The target is a bacterial DUF1801 domain-containing protein.

Target sequence: MSQRPPSPATREYFSSLPPNIRGKVLELRELVLEVGRRIEPIGGVEESLKWGEPSYCTIAGSPIRIGWKANRPDRYGLYFHCQTKLVETFRELFPHRLSFEGKRAILFEKDAIVPDKELRQCIEMAFTYHRIKKLPLLGRQVASLR

Starting minibinder, 70 residues: SMVERIIARLEAEIRRLNRILENLQDEADDLEEKGGDPKKIKEVKKQIEETEARIDELIRQLAEEVAKLQ

Predicted starting complex, target first:
């Protein structure tokens, strides 16, 4: 597994996670980075801390945040801005494979198998958002859905 | 090369605008969650649209410059 060390700003966040969640969150981070490397080979993925949570940005995308909340200790997830069409589109595309919270999050139970194929598509859509944001279903008819 | 320097400048400006956009989106999300002033929400959403339009144009220019390296 190729690892990019967490940025200094985000290192403490990952170290502070409960041990039973930390590995899961770090695996999710690796997936986000892997998809982002493929999508933005020149610009890459910028990792930063926003409002206490790791945030991941590409040149053409909308940010993805990774998080775990103490009030839901057995769940972790990916967060997206409510002002985008991302989560509403993900819910329409993957209603039975992914779990969501409102317009902002994909959530995983700590012990559940993560649906890798569907999640990679969601990450790709977020990381290309500015290219696809005006398309029906964020481009279900374009190469990014294949 | 000159193309590579132009690409770097476009990327830096797009990253700057993306940070501005993210802050605006956070503000809009917060105002809507708290039931904020509808006029302020409309103003913030207009700024979001304007920032997105600028980002869209710079992404177009970036793609044009990247094509020159092929």
């Amino acid at each position: 597994m190729s690892q990019r060390p967490p940025s200094p700003a985000t290192r403490e966040y990952f170290s502070s996670l409960p041990p039973n969640i930390r590995g899961k969150v770090l695996e999710l981070r690796e997936l986000v980075l892997e998809v982002g490397r493929r999508i933005e080979p020149i610009g890459g993925v910028e990792e930063s801390l926003k409002w206490g949570e790791p945030s991941y940005c590409t040149i053409a995308g909308s940010p993805i945040r990774i998080g775990w909340k103490a009030n839901r200790p057995d769940r972790y997830g990916l967060y997206f801005h409510c002002q985008t069409k991302l989560v509403e589109t993900f819910r329409e595309l993957f209603p039975h494979r992914l779990s969501f919270e409102g317009k902002r999050a994909i959530l995983f139970e700590k012990d559940a198998i993560v649906p890798d194929k569907e999640l990679r598509q969601c990450i790709e859509m977020a990381f290309t958002y500015h290219r696809i944001k005006k398309l029906p279903l964020l481009g279900r008819q374009v190469a990014s859905l294949r | 090369s000159m193309v590579e320097r132009i690409i770097a400048r476009l990327e830096a400006e797009i990253r700057r605008l993306n940070r501005i956009l993210e802050n605006l989106q956070d503000e809009a999300d917060d105002l809507e969650e708290k039931g904020g002033d509808p006029k302020k929400i409309k103003e913030v959403k207009k700024q979001i649209e304007e920032t997105e339009a600028r980002i869209d144009e710079l992404i177009r220019q970036l793609a044009e410059e990247v094509a020159k390296l092929q």

All structures and binding effects described here are computed predictions, not experimental measurements.

## Design 1: K45R

The starting binder is the first template, meaning the best design so far, on which each swap is made. Its Lys45, on helix 2, grazes target Gln83. The K45R variant shows essentially unchanged predicted binding to the target. Arg45 hydrogen-bonds to Gln83, but this bond apparently adds little, and the template keeps lysine.

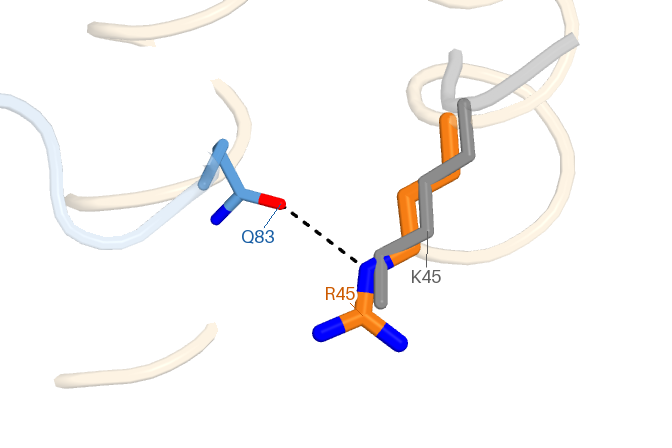
K45R beside target Gln83, with the old side chain in gray, the new one in orange and the target in blue. Each close-up shows one of several predicted models, with close polar atoms joined by dashes; only those that persist from model to model count as bonds in the text.

## Design 2: N18I

Binder Asn18, on helix 1, hydrogen-bonds to target His130 and to the backbone of target Ile59. Versus the template, N18I is predicted to bind worse. Ile18 only brushes target Ile59, Gly61 and His130, and contacts shift around binder Glu22 and Asp26. An isoleucine side chain cannot form hydrogen bonds, which probably explains the loss. Asn18 stays.

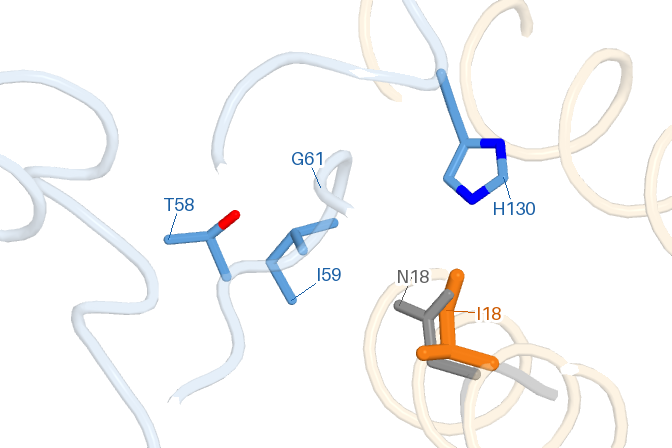
N18I with target Thr58, Ile59, Gly61 and His130.

## Design 3: I55T

On helix 2, binder Ile55 rests against target His130. With I55T, the binder is expected to bind about as strongly as the template. The smaller, more polar threonine has no lasting target contact, while binder Asp29 gains a hydrogen bond to the backbone of target Gln83. The lost packing may be minor or compensated. The swap is not kept.

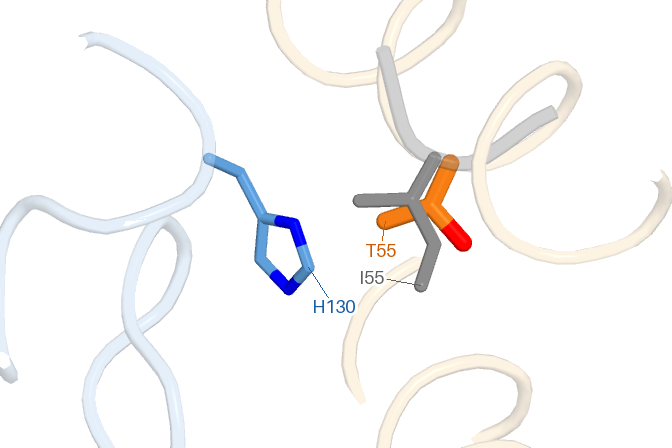
I55T beside target His130.

## Design 4: R15F

Binder Arg15, on helix 1, forms a salt bridge with target Glu46, hydrogen-bonds to the backbone of target Gly43 and lies against target Ile59. In the calculations, R15F is predicted to weaken binding. Phe15 packs against target Glu46, Thr58 and Ile59, but a neutral ring seems a poor substitute for arginine's charge and hydrogen-bond donors. Arg15 remains.

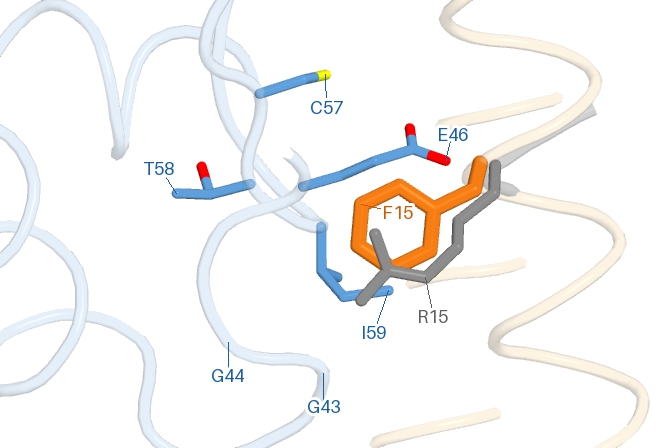
R15F with target residues including Gly43, Glu46, Thr58 and Ile59.

## Design 5: L31M

Leu31, on the binder's first helix, makes no consistent contact with the target. The L31M variant shows about the same modelled binding. Methionine makes none either, so this exchange of hydrophobic side chains probably goes unfelt at the interface. The template is unchanged.

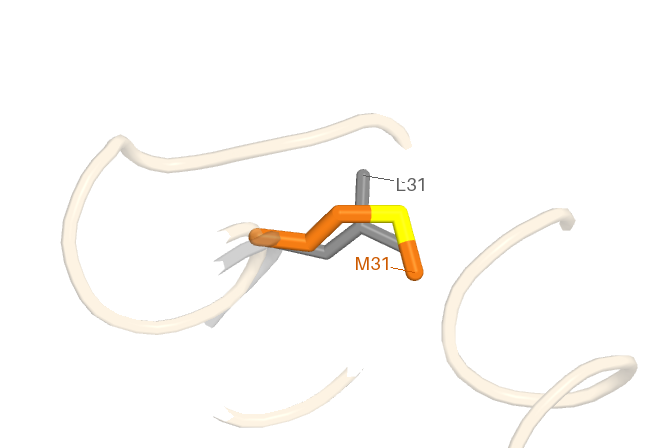
L31M, with no target residue near enough to draw.

## Design 6: N18F

This swap puts an aromatic ring in place of binder Asn18, whose amide bonds to the target's Ile59 backbone and His130. The bottom line on N18F is far poorer predicted binding. No reliable bound arrangement emerges, so its contacts cannot be described. Plausibly the ring both forfeits the hydrogen bonds and is too bulky for the site. Asn18 is retained.

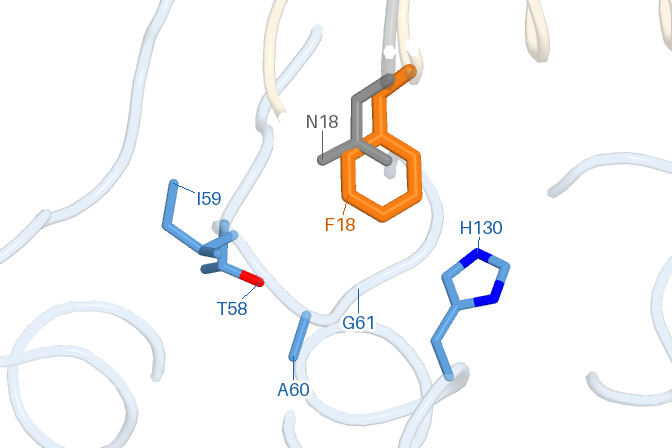
N18F with target Thr58, Ile59, Ala60, Gly61 and His130.

## Design 7: E32H

Binder Glu32, late in helix 1, hydrogen-bonds to target Gln83. The E32H variant shows reduced computed binding to the target. His32 only skims Gln83, and binder Gln25 and Asp29 also lose contacts with that residue, while binder Ile59 slips off target His130. Glutamate may help hold Gln83 where its other partners can reach it. The template keeps Glu32.

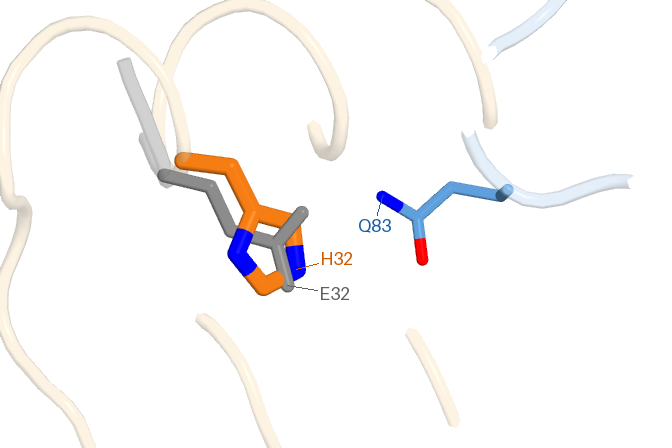
E32H beside target Gln83.

## Design 8: I59N

The binder's own Ile59, on helix 2, packs against target Ala60 and His130. Versus the template, I59N is expected to bind worse. Asn59 still meets Ala60 but no longer His130. A polar amide is costly to remove from water and likely suits this packing site poorly, and the swap is dropped.

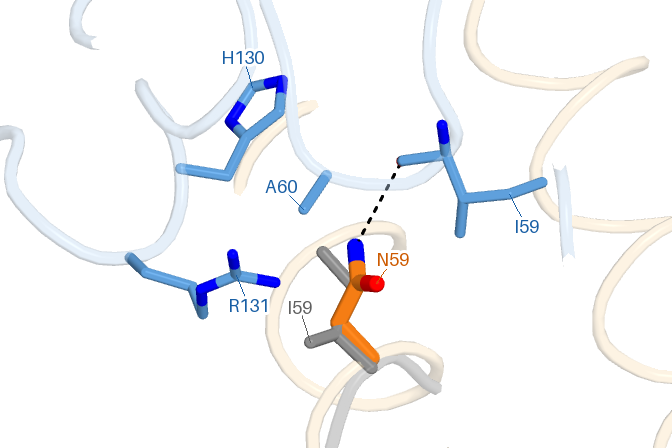
The binder swap I59N with target Ile59, Ala60, His130 and Arg131.

## Design 9: I59L

Here binder Ile59, which sits against target Ala60 and His130, becomes its isomer leucine. With I59L, the binder is predicted to bind more strongly than the template. Leu59 packs against Ala60 alone, and binder Asp29 gains a hydrogen bond to the backbone of target Gln83. These contacts do not clearly explain the gain; leucine may fit better while staying hydrophobic. This design becomes the template.

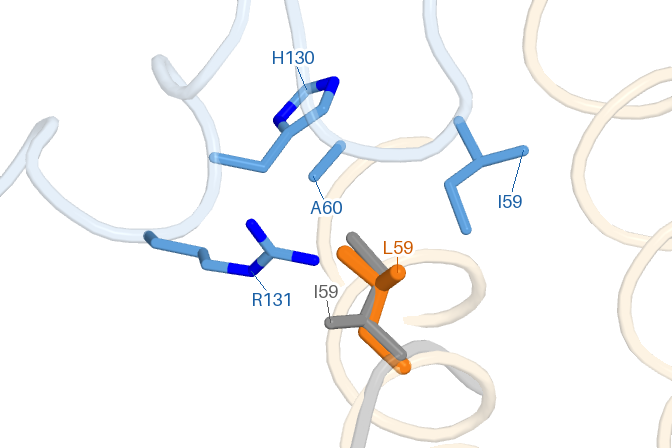
The binder swap I59L with target Ile59, Ala60, His130 and Arg131.

## Design 10: E65Q

Binder Glu65, near the end of helix 2, has no regular partner on the target. Computationally, E65Q leaves binding about the same. Gln65 also finds no partner, suggesting that charge here matters little, although binder Asp29 loses a salt bridge with target Arg104. The swap is not carried forward.

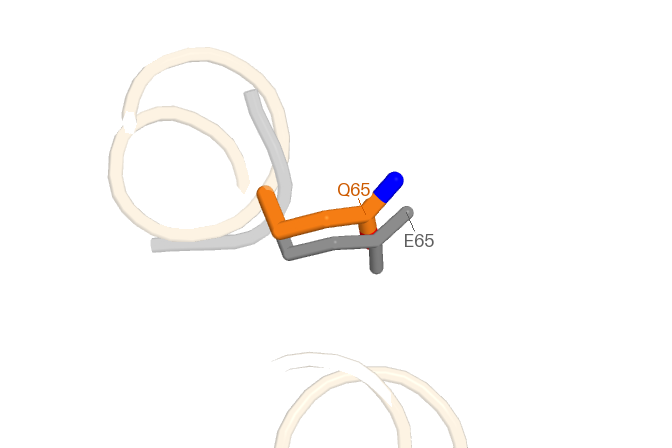
E65Q, with no target residue close enough to show.

## Design 11: N18Q

In the current template, binder Asn18 hydrogen-bonds to the backbone of target Ile59. The N18Q variant shows roughly unchanged predicted binding. Gln18 bonds to the backbones of target Ile59 and Gly61. Set beside isoleucine and phenylalanine, this suggests that the site needs a hydrogen-bonding group and tolerates a little extra length. The template keeps asparagine.

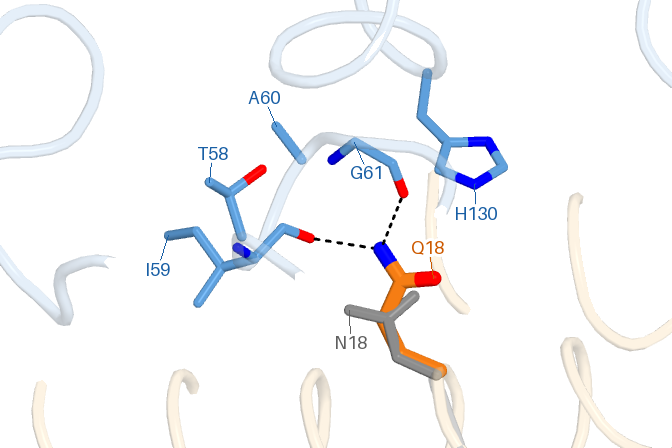
N18Q with target Thr58, Ile59, Ala60, Gly61 and His130.

## Design 12: K45R

Binder Lys45, still in light contact with target Gln83, again becomes arginine, now on the template carrying I59L. The upshot for K45R is that predicted binding is largely unaffected. Arg45 once more hydrogen-bonds to Gln83, so the two positive side chains appear interchangeable. Lysine stays.

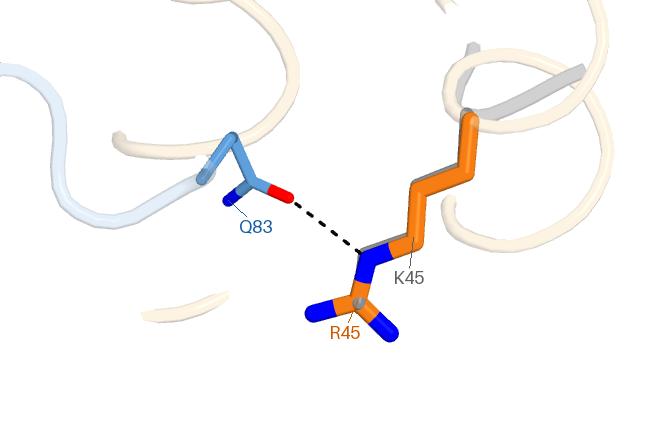
K45R beside target Gln83.

## Design 13: E52K

Binder Glu52, on helix 2, forms a salt bridge with target Lys133. The E52K variant shows greatly reduced binding to the target in the model. Lys52 has only glancing contact with target Gln83 and Lys133, and binder Asp29 loses its hydrogen bonds to the target backbone. Repulsion between the two lysines is the likely cause, and the swap is discarded.

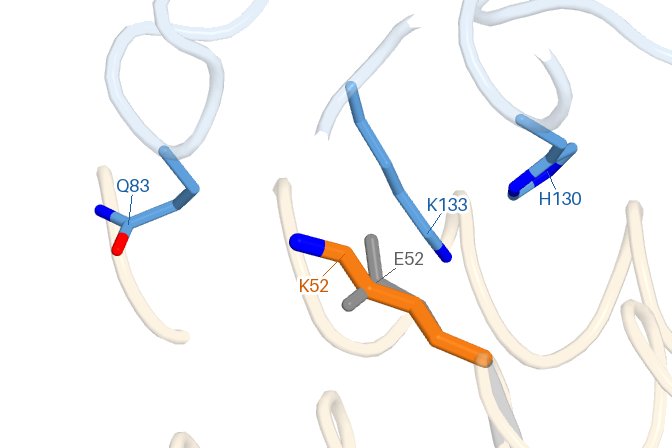
E52K with target Gln83, His130 and Lys133.

## Design 14: E52A

This swap trims binder Glu52, the partner of target Lys133, to a neutral methyl group. Versus the template, E52A is predicted to bind about equally well. Ala52 hardly reaches Lys133, while binder Asn18 and Leu59 pick up contacts with target His130. The salt bridge thus looks dispensable, and lysine's penalty probably comes from its positive charge. Glu52 remains.

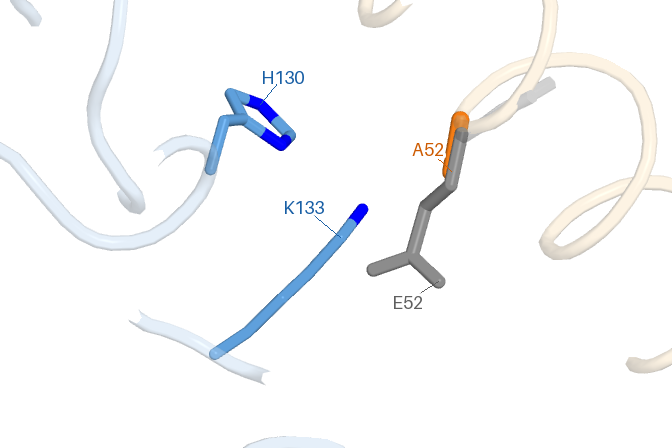
E52A with target His130 and Lys133.

## Design 15: E11V

Binder Glu11, on helix 1, lightly brushes target Ile42, Gly43 and Ile59. With E11V, the binder is expected to bind more strongly than the template. Val11 only grazes the two isoleucines. Elsewhere some contacts lapse, but binder Asn18 and Leu59 engage target His130, and binder Asp26 pairs with target Lys50. Removing a charge beside hydrophobic residues may be what helps. The template now carries E11V+I59L.

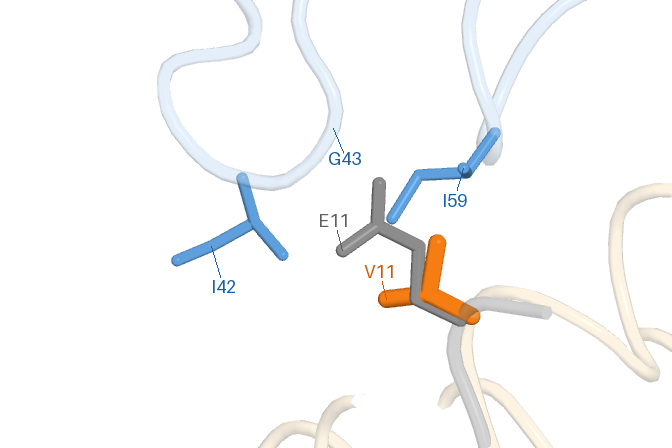
E11V with target Ile42, Gly43 and Ile59.

## Design 16: K45Q

Binder Lys45, just within reach of target Gln83, becomes neutral glutamine. In the calculations, K45Q is predicted to weaken binding. Gln45 hydrogen-bonds to Gln83 and binder Arg19 pairs with target Glu46, but binder Asp26 loses its salt bridge to target Lys50. Since arginine also bonds to Gln83 without a penalty, positive charge may matter more here than that bond. Lys45 stays.

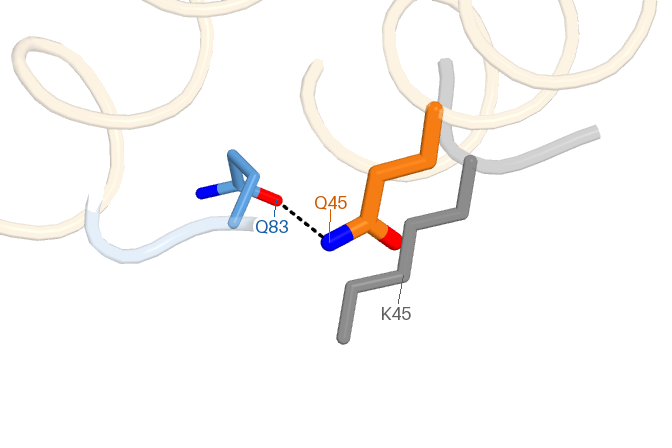
K45Q beside target Gln83.

## Design 17: D26H

Binder Asp26, on helix 1, forms a salt bridge with target Lys50. The D26H variant shows much the same computed binding. His26 instead lies against target Trp51 and hydrogen-bonds to it, while binder Glu22 gains contacts with target Trp51 and Ser55. One set of interactions seems to offset the other. The template keeps aspartate.

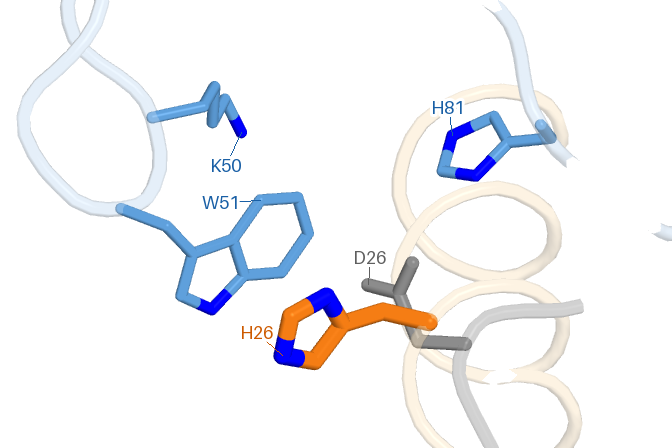
D26H with target Lys50, Trp51 and His81.

## Design 18: D29S

Binder Asp29, on helix 1, rests on target Cys82 and hydrogen-bonds to target Gln83. The bottom line on D29S is improved predicted binding. Ser29 keeps the bond to Gln83 and gives up the packing, so the contacts alone do not explain the gain. A small neutral hydroxyl may be easier to bury against this loop than a carboxylate. D29S joins the template.

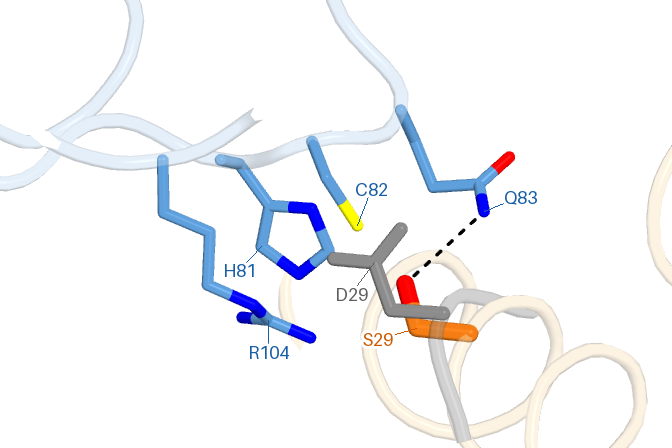
D29S with target His81, Cys82, Gln83 and Arg104.

## Design 19: L21M

Binder Leu21, on helix 1, makes marginal contact with target His130. The L21M variant shows reduced predicted binding to the target. Met21 touches His130 just as lightly, but binder Arg15 loses its packing and salt bridge with target Glu46. The longer, more flexible side chain may alter how the helix sits. Leu21 is kept.

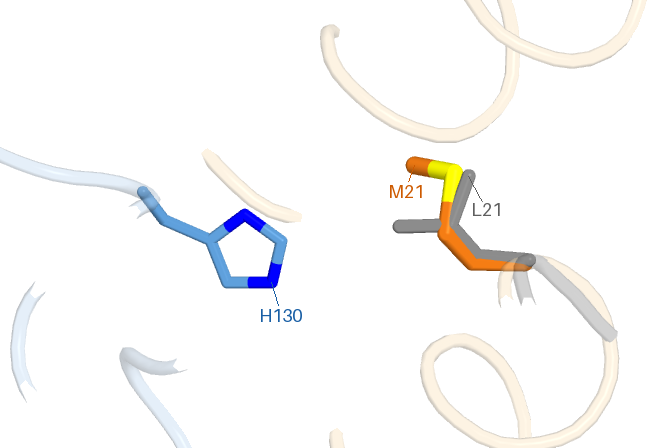
L21M beside target His130.

## What the predictions favor

The best design overall is E11V+D29S+I59L, which is predicted to bind far better than the starting binder and has a confidently modelled interface.

Final sequence: SMVERIIARLVAEIRRLNRILENLQDEASDLEEKGGDPKKIKEVKKQIEETEARIDELLRQLAEEVAKLQ

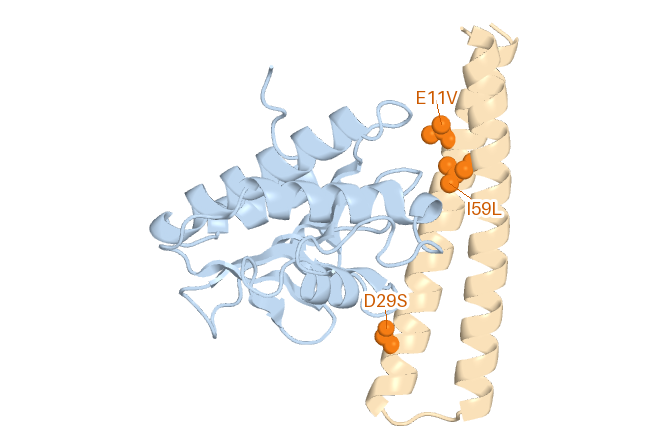
The whole final complex, with the target in pale blue, the binder in pale orange and the side chains of E11V+D29S+I59L as orange spheres.

On binder helix 1, the predictions favor polar anchors: arginine at 15 for target Glu46 and the Gly43 backbone, an amide at 18 for the backbone of target Ile59, and glutamate at 32 for target Gln83. They prefer small neutral residues to acids at two positions, valine at 11 near the target's isoleucines and serine at 29 beside its Gln83. Position 26 accepts aspartate or histidine. Binder Glu22, Gln25 and Glu33 also meet target Lys50, His81 and Arg104, respectively, but no swap tests them.

On helix 2, the predictions favor hydrophobic leucine at 59, against target Ile59, Ala60 and His130, and a positive side chain at 45. Position 52, facing target Lys133, can be glutamate or alanine, and 55 tolerates threonine. Binder Asp56 pairs with Lys133, and binder Leu62 and Val66 cover target Ile42, all untested.

The models disfavor hydrophobic replacements at binder positions 15 and 18, methionine at 21, histidine at 32, glutamine at 45 and asparagine at 59. The heaviest predicted penalties come from an aromatic ring at 18 and a positive charge at 52.